An arginine stands among glutamates on one helix of our target, a CooT family nickel-binding protein from Thermoprotei, and an antibody Fv is modelled against it. Every structure here, and every gain, loss or tie, is computed rather than measured.

Here is the target: MCELTVKLSNGKEVLVTEDVLGTVYKYMRFSLTLEELTRELGLESWEEAYDFVKRFPAWIAWTPPSFFKYIKEKLCVEKKSTK

Here is our starting antibody: VH: QVQLVQSGAEVVKPGASVKVSCKASGYTDTNYFIHWVRQAPGQGLEWIGSINTGNGYANYAQKFQGRATLTVDTSISTAYMELSRLRSDDTAVYYCTRAPIGAEYRMDVWGKGTTVTVSS VL: DIVMTQTPLSLSVTPGQPASISCKSSQSFYYDYGPLYISWYLQKPGQSPQSLIYKASNRFSGVPDRFSGSGSGTDFTLKISRVEAEDVGVYYCGQSFLSPYTFGSGTKVEIK

The two are predicted to dock like this:
Amino acid sequence: MCELTVKLSNGKEVLVTEDVLGTVYKYMRFSLTLEELTRELGLESWEEAYDFVKRFPAWIAWTPPSFFKYIKEKLCVEKKSTK
Amino acid sequence: QVQLVQSGAEVVKPGASVKVSCKASGYTDTNYFIHWVRQAPGQGLEWIGSINTGNGYANYAQKFQGRATLTVDTSISTAYMELSRLRSDDTAVYYCTRAPIGAEYRMDVWGKGTTVTVSS
Amino acid sequence: DIVMTQTPLSLSVTPGQPASISCKSSQSFYYDYGPLYISWYLQKPGQSPQSLIYKASNRFSGVPDRFSGSGSGTDFTLKISRVEAEDVGVYYCGQSFLSPYTFGSGTKVEIK
């Protein structure tokens, strides 16, 4: 099964799981702070969390959890086709 | 066999501080969350806060903001919860519990609790 | 703070019979995010809490399959298909959507 990741400028990769999607949703649509985002994602600094937010595809942040599996599968098929 | 070993019972006076420890043993992961949850006599569970042991970032229930301090000493795999300006209604059993990075809600190991009694 | 309301507050069950515990949140979790944030715990007499269920329906390692969780929106349920003597204790639901994490008031399960 294909995995969706966000690659940071320092080379670190964050695996986009259903849990990560929920955390991003709380940050973008609720009161989760950048510091709290850093903590929940296990990143080392707020600068890394900010870099993550800038690189996270905004359209994924609008994806309900029930659709996430479908979207992930579609992206994996498209990625394989273009390689 | 991951275990969380907590420090022993404490009896303290109102206005004082207490510091409870929570040592992880038998672990395979280097970083995780430690949550602190208390239970007053005959009452339910109350979340105090959590700390990411990898980066030291803590989150607190607003009720405890300014009174509770969560810290970690990674050299001995020990997390601490310090509660200041104690009142009689802080008498409770204080639990630590562990969750993996990326899934803070998944509290998979619980300590046995530390009884803190605030008595004049 | 999100209030988690449990019903019933106590439950007396004949061994081998099913039991069902309800947990309702005071706040919507929006869309279908709710199940991500609901957990269930058991505190046996004289013991620390132990975790049973995370993400509304996923059992922790070592939890018997007679325990099952379900729910959506604001309404969540823990079911025990056949209650055994070792299942006695207080059951709590909890939410991890917003700080502070909050727990239900508990449901005491006893054997008749």

Numbering runs sequentially along each chain. Antibody residues carry VH or VL, and unlabelled residues are the target's. Our arginine, Arg39, faces VH, while VL covers Tyr25, Phe30 and Pro65 and reaches the acidic pair Glu18 and Asp19.

We begin with VH p.Gly102Gln/p.Glu104Ser, in CDR-H3. The glycine grazes Asp19 and Glu40; the glutamate pairs with Arg39 but sits near the like-charged Glu40. With these replacements, the complex is predicted to be more stable, and this design becomes the current lead. The glutamine rests against Val20 and Leu41 and hydrogen-bonds to the target's backbone, while the serine bonds to Glu40. Added packing and reduced repulsion may both contribute.

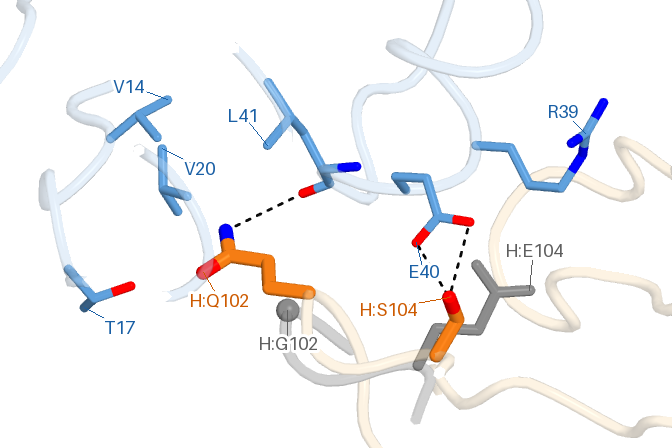
VH p.Gly102Gln/p.Glu104Ser near Val20, Arg39, Glu40 and Leu41, with old side chains gray, new ones orange and target residues blue. Throughout, dashed lines are the polar contacts of just the one model drawn; only those that persist from model to model count as bonds in the text.

Next comes VH p.Ser50Asn/p.Asn52Ser/p.Gly54Lys with VL p.Lys55Arg. Of the three CDR-H2 residues, only VH Asn52 holds a steady contact, to Arg39's backbone; VL Lys55 pairs with Glu18 and Asp19. Predicted binding afterwards is stronger, and we keep all four. VH Ser52 gives up that backbone bond, but VH Lys54 makes one at Gly42, and VL Arg55 adds packing to both salt bridges. Either gain could matter.

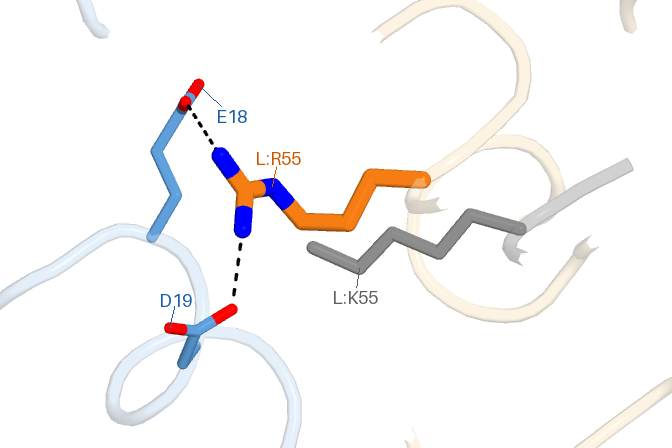
VL p.Lys55Arg beside Glu18 and Asp19.

Now take VH p.Asn50Ser/p.Ser52Asn/p.Tyr105His with VL p.Arg55Lys. The first two positions lack steady contacts, the tyrosine bonds to Asp19, and the arginine holds the acidic pair. Computed affinity turns out far lower. The salt bridges survive, but the tyrosine's hydrogen bond goes and VH Lys54 leaves Gly42. We cannot single out a cause.

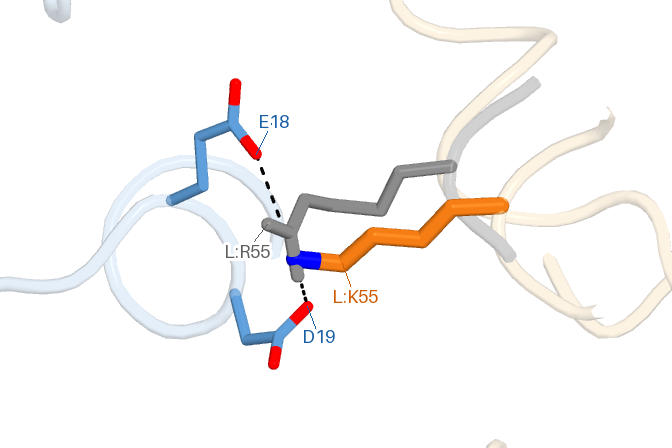
VL p.Arg55Lys beside Glu18 and Asp19.

VH p.Tyr57Arg changes a CDR-H2 tyrosine that now only brushes Arg39. Versus the current lead, this design is predicted to bind better, and we carry it forward. The arginine forms a salt bridge with Glu35, and its backbone bonds to Arg39, plausibly seating the loop better on this helix.

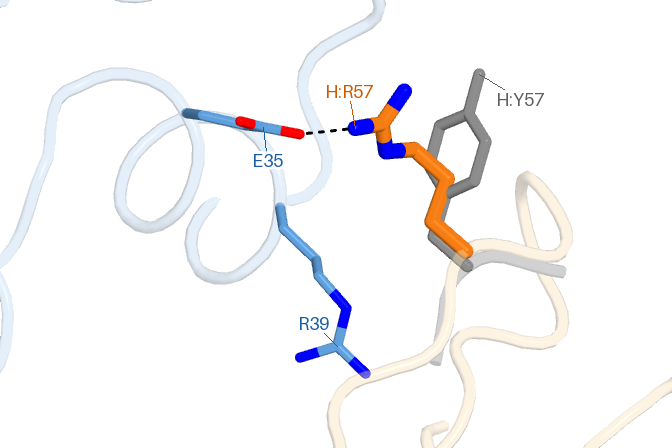
VH p.Tyr57Arg with Glu35 and Arg39.

VH p.Ser104Lys replaces the serine bonded to Glu40. Swapping it in is expected to leave a much weaker binder. The lysine does pair with Glu40, yet VH Asn50 and VH Arg57 lose their bonds to Arg39. A long cation probably disturbs that neighbouring arginine.

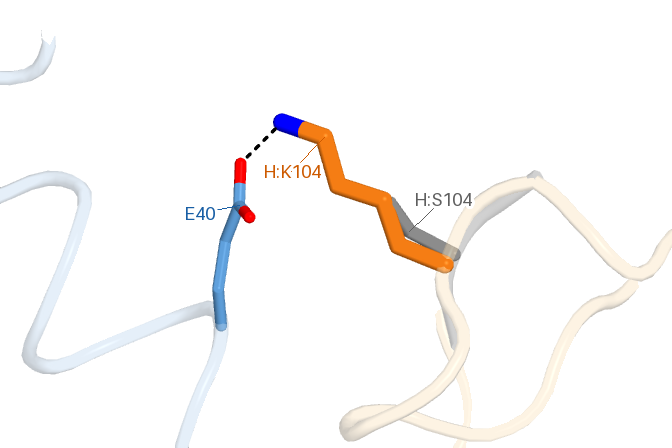
VH p.Ser104Lys beside Glu40.

Consider VH p.Gln102Arg/p.Tyr105Lys with VL p.Tyr33Phe/p.Leu36Asn. The VH pair touches Val20, Glu40, Leu41 and Asp19; both VL residues lie against Tyr25, the tyrosine also reaching Pro65 and Arg29. Assuming the antibody acquires these, the modelled complex is far less stable. No reliable pose emerges, so contacts cannot tell us why.

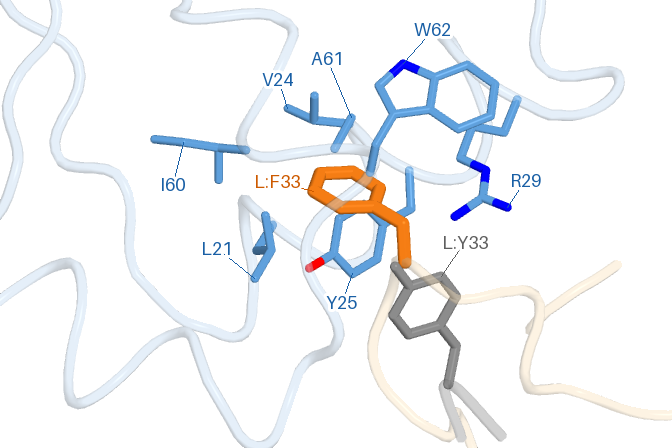
VL p.Tyr33Phe laid onto the current lead's pose, near Leu21, Tyr25 and Arg29.

Then we have VH p.Arg57Asn with VL p.Tyr33Lys/p.Arg55Asn/p.Phe97Val. The arginines pair with Glu35, Glu18 and Asp19, while the rings cover Tyr25, Pro65, Lys26 and Phe30. Predicted binding after this is much weaker. The antibody's placement is uncertain, though losing salt bridges and aromatic packing together is a plausible cause.

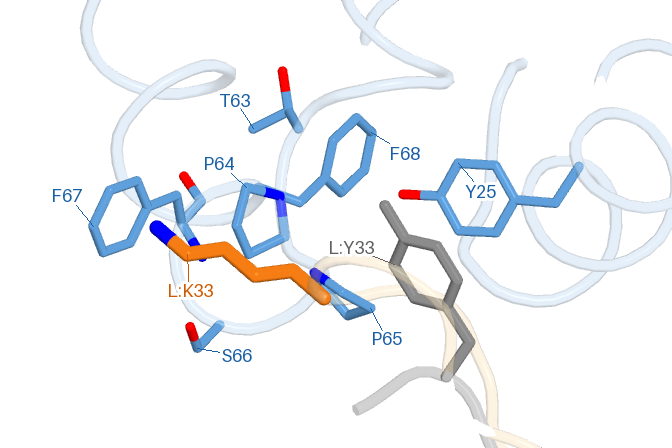
VL p.Tyr33Lys laid onto the current lead's pose, near Tyr25, Thr63 and Pro65.

VH p.Arg57Asn/p.Ala103Ser changes the arginine paired with Glu35 and an alanine resting on Asp19. Computed affinity turns out about unchanged, and the current lead stays. The asparagine keeps the backbone bond to Arg39 without the salt bridge, and the serine bonds to Asp19. Perhaps that bridge is dispensable, or perhaps the new bond compensates.

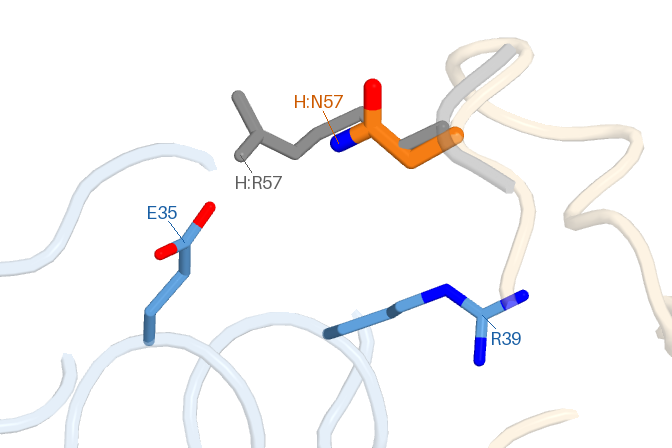
VH p.Arg57Asn with Glu35 and Arg39.

Our next design combines VH p.Asn50Asp/p.Ser104Asp with VL p.Tyr30Phe/p.Arg55Gly. In order, the old residues contact Arg39, Glu40, Phe30 and the acidic pair. Against the current lead, it is predicted to bind far worse. Without a dependable pose, we can only suspect that adding acids and removing an arginine suits this acidic surface poorly.

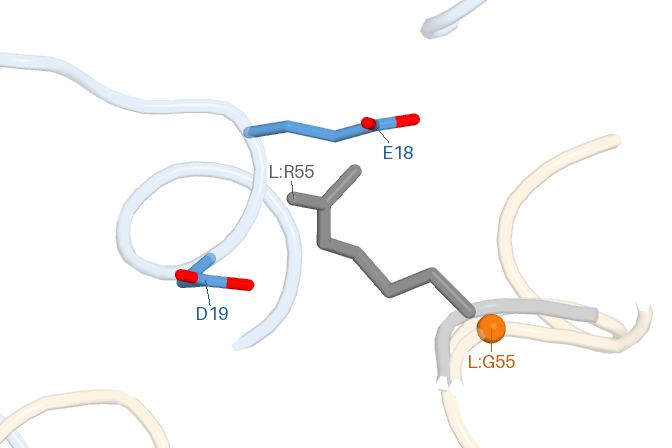
VL p.Arg55Gly beside Glu18 and Asp19.

Now try VH p.Phe33Asn/p.Arg57Ser/p.Ile101Leu with VL p.Asp32Thr. The phenylalanine lies across Arg39 and Glu40, the arginine holds Glu35 and Arg39, the isoleucine skims Glu40 through Gly42, and the aspartate meets Pro65. Swapping these in should, by prediction, leave a far weaker binder. No clear arrangement emerges; losing the ring over Arg39 is one possible reason.

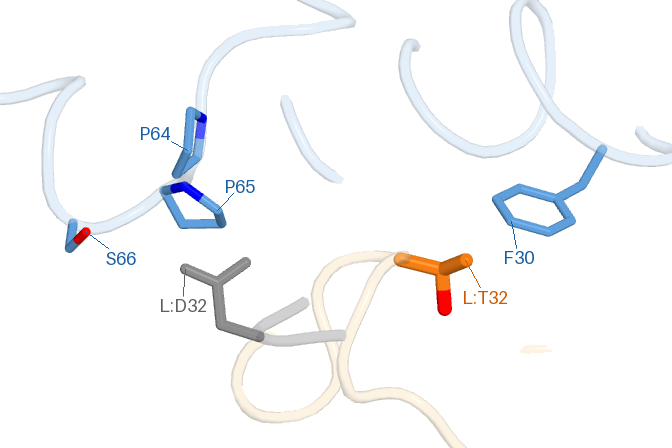
VL p.Asp32Thr laid onto the current lead's pose, near Phe30, Pro65 and Ser66.

VH p.Gln102Glu alters the glutamine that sits against Val20 and Leu41 and bonds to the backbone there. With this replacement, the complex is predicted to be far less stable, and it has no trustworthy pose. Glutamate has nearly the same shape, but its side chain cannot donate a hydrogen bond, and its charge is probably unwelcome between hydrophobic residues and Glu40.

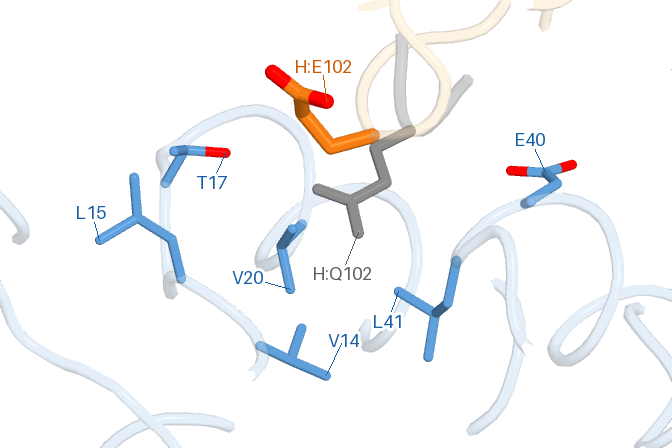
VH p.Gln102Glu among Val20, Glu40 and Leu41.

VL p.Tyr33Phe/p.Arg55Lys changes the tyrosine touching Tyr25, Pro65 and Arg29, and the arginine on the acidic pair. Modelled binding afterwards is weaker. Ring packing and salt bridges persist, but the hydrogen bond to Arg29 and the arginine's packing against Glu18 disappear. Either replacement could be responsible.

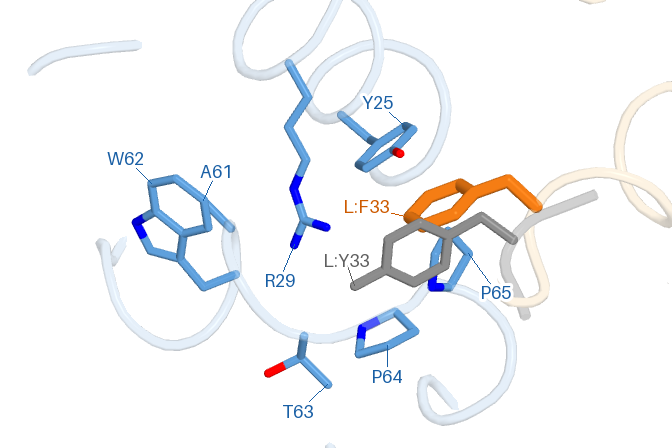
VL p.Tyr33Phe among Tyr25, Arg29 and Pro65.

VH p.Tyr105Asn replaces the CDR-H3 tyrosine that leans on Asp19 and hydrogen-bonds to it. Computed affinity turns out higher, and this becomes the current lead. The asparagine hardly reaches Asp19, but the backbones of VL Phe29 and VL Tyr30 now bond to Tyr25, and VL Tyr33 gains Leu21 while releasing Arg29. The benefit may be indirect, through a resettling of CDR-L1.

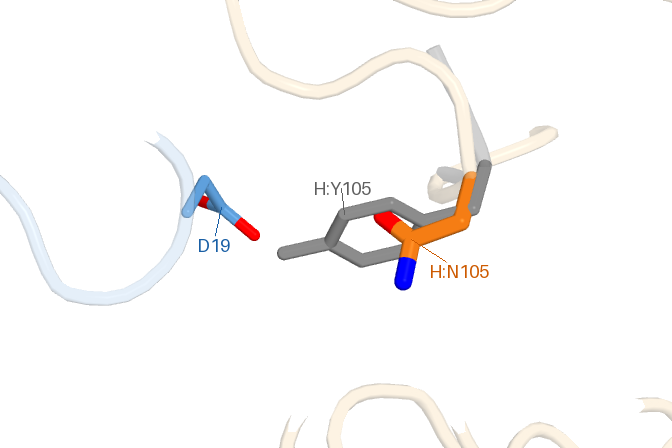
VH p.Tyr105Asn beside Asp19.

Take VH p.Ile101Phe with VL p.Tyr37Glu. The isoleucine skims Arg39 through Gly42; the tyrosine bonds to Gly22's backbone and nestles against Gly22, Tyr25 and Lys26. Versus the current lead, this design is predicted to bind far worse. Its pose is unresolved, so added bulk and lost packing both remain suspects.

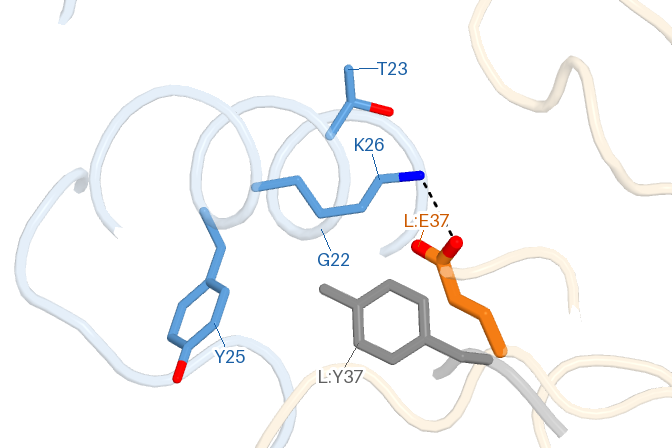
VL p.Tyr37Glu near Gly22, Tyr25 and Lys26.

VH p.Ser52Gly with VL p.Tyr30Gly removes a serine grazing Arg39 and a tyrosine contacting Tyr25 and Phe30. Swapping in the glycines is expected to leave a weaker binder. VL Gly30 scarcely meets its partners, and VH loses bonds to Arg39 and Gly42 despite some new contacts nearby. Looser loops may be the reason.

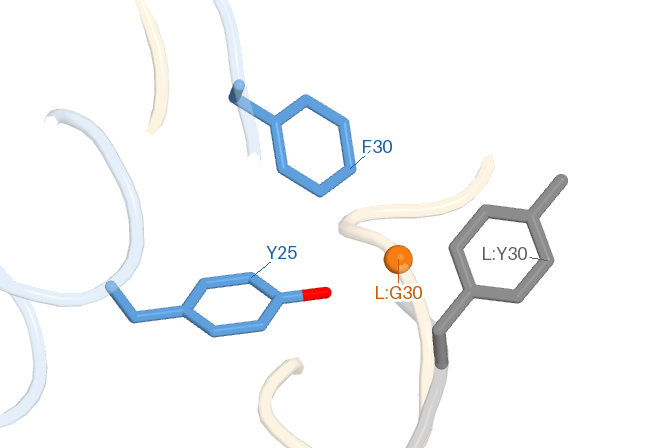
VL p.Tyr30Gly with Tyr25 and Phe30.

In VL p.Phe29Ile/p.Tyr37Lys/p.Arg55Tyr/p.Ser96Gly, the old phenylalanine and serine bond through their backbones to Tyr25 and Lys26, the tyrosine sits at Gly22, and the arginine holds the acidic pair. Given all four replacements, the predicted complex is far less stable. With no credible pose, we cannot apportion the loss.

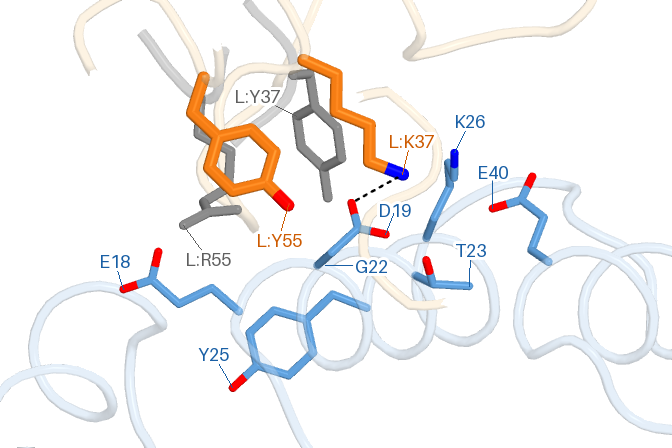
VL p.Tyr37Lys/p.Arg55Tyr near Glu18, Asp19, Gly22, Tyr25 and Lys26.

VL p.Tyr37Glu alone revisits the tyrosine against Gly22, Tyr25 and Lys26. Predicted binding after it is weaker. The glutamate gains a salt bridge with Lys26, but the tyrosine's contacts vanish, along with neighbouring CDR-L1 contacts to Tyr25 and Phe30. One charge pair apparently cannot replace a ring that supports the loop.

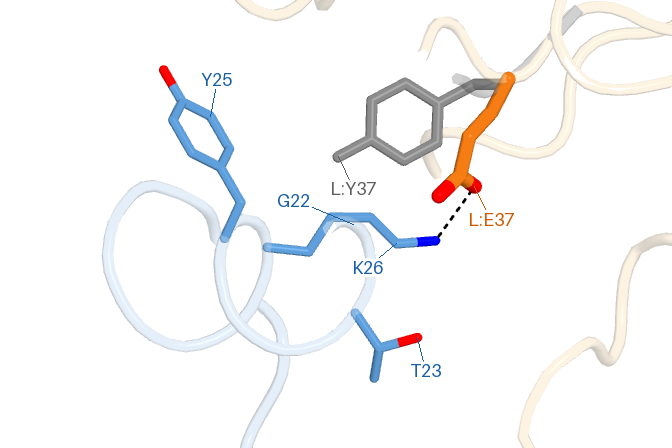
VL p.Tyr37Glu with Gly22, Thr23, Tyr25 and Lys26.

Our best design therefore carries VH p.Ser50Asn/p.Asn52Ser/p.Gly54Lys/p.Tyr57Arg/p.Gly102Gln/p.Glu104Ser/p.Tyr105Asn and VL p.Lys55Arg. It is predicted to bind far better than the start, with a confidently modelled interface.

Here is its sequence: VH: QVQLVQSGAEVVKPGASVKVSCKASGYTDTNYFIHWVRQAPGQGLEWIGNISTKNGRANYAQKFQGRATLTVDTSISTAYMELSRLRSDDTAVYYCTRAPIQASNRMDVWGKGTTVTVSS VL: DIVMTQTPLSLSVTPGQPASISCKSSQSFYYDYGPLYISWYLQKPGQSPQSLIYRASNRFSGVPDRFSGSGSGTDFTLKISRVEAEDVGVYYCGQSFLSPYTFGSGTKVEIK

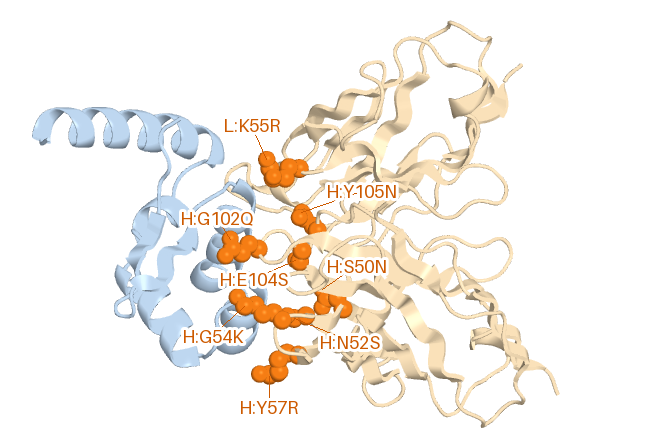
The whole final complex, target pale blue and antibody pale orange, with side chains that differ from the start as orange spheres.

So what does this target want? Around Arg39, Glu40 and Leu41, the predictions favor a neutral hydrogen-bond donor, glutamine, at VH 102 and a small uncharged residue at VH 104. They prefer asparagine to tyrosine at VH 105, and arginine to tyrosine at VH 57, although the Glu35 salt bridge is absent from the final model. VH Phe33 and VH Asn50 hold Arg39, VH Lys54 reaches Gly42, and VL Arg55 meets Glu18 and Asp19, but none of these is tested alone.

Across Tyr25, Lys26, Phe30 and Pro65, the predictions favor aromatic side chains, most clearly VL Tyr37, with less direct support for VL Tyr30, VL Tyr33 and VL Phe97. They disfavor acids at VH 102 and VL 37, lysine at VH 104, and salt bridges bought at the cost of existing packing and hydrogen bonds.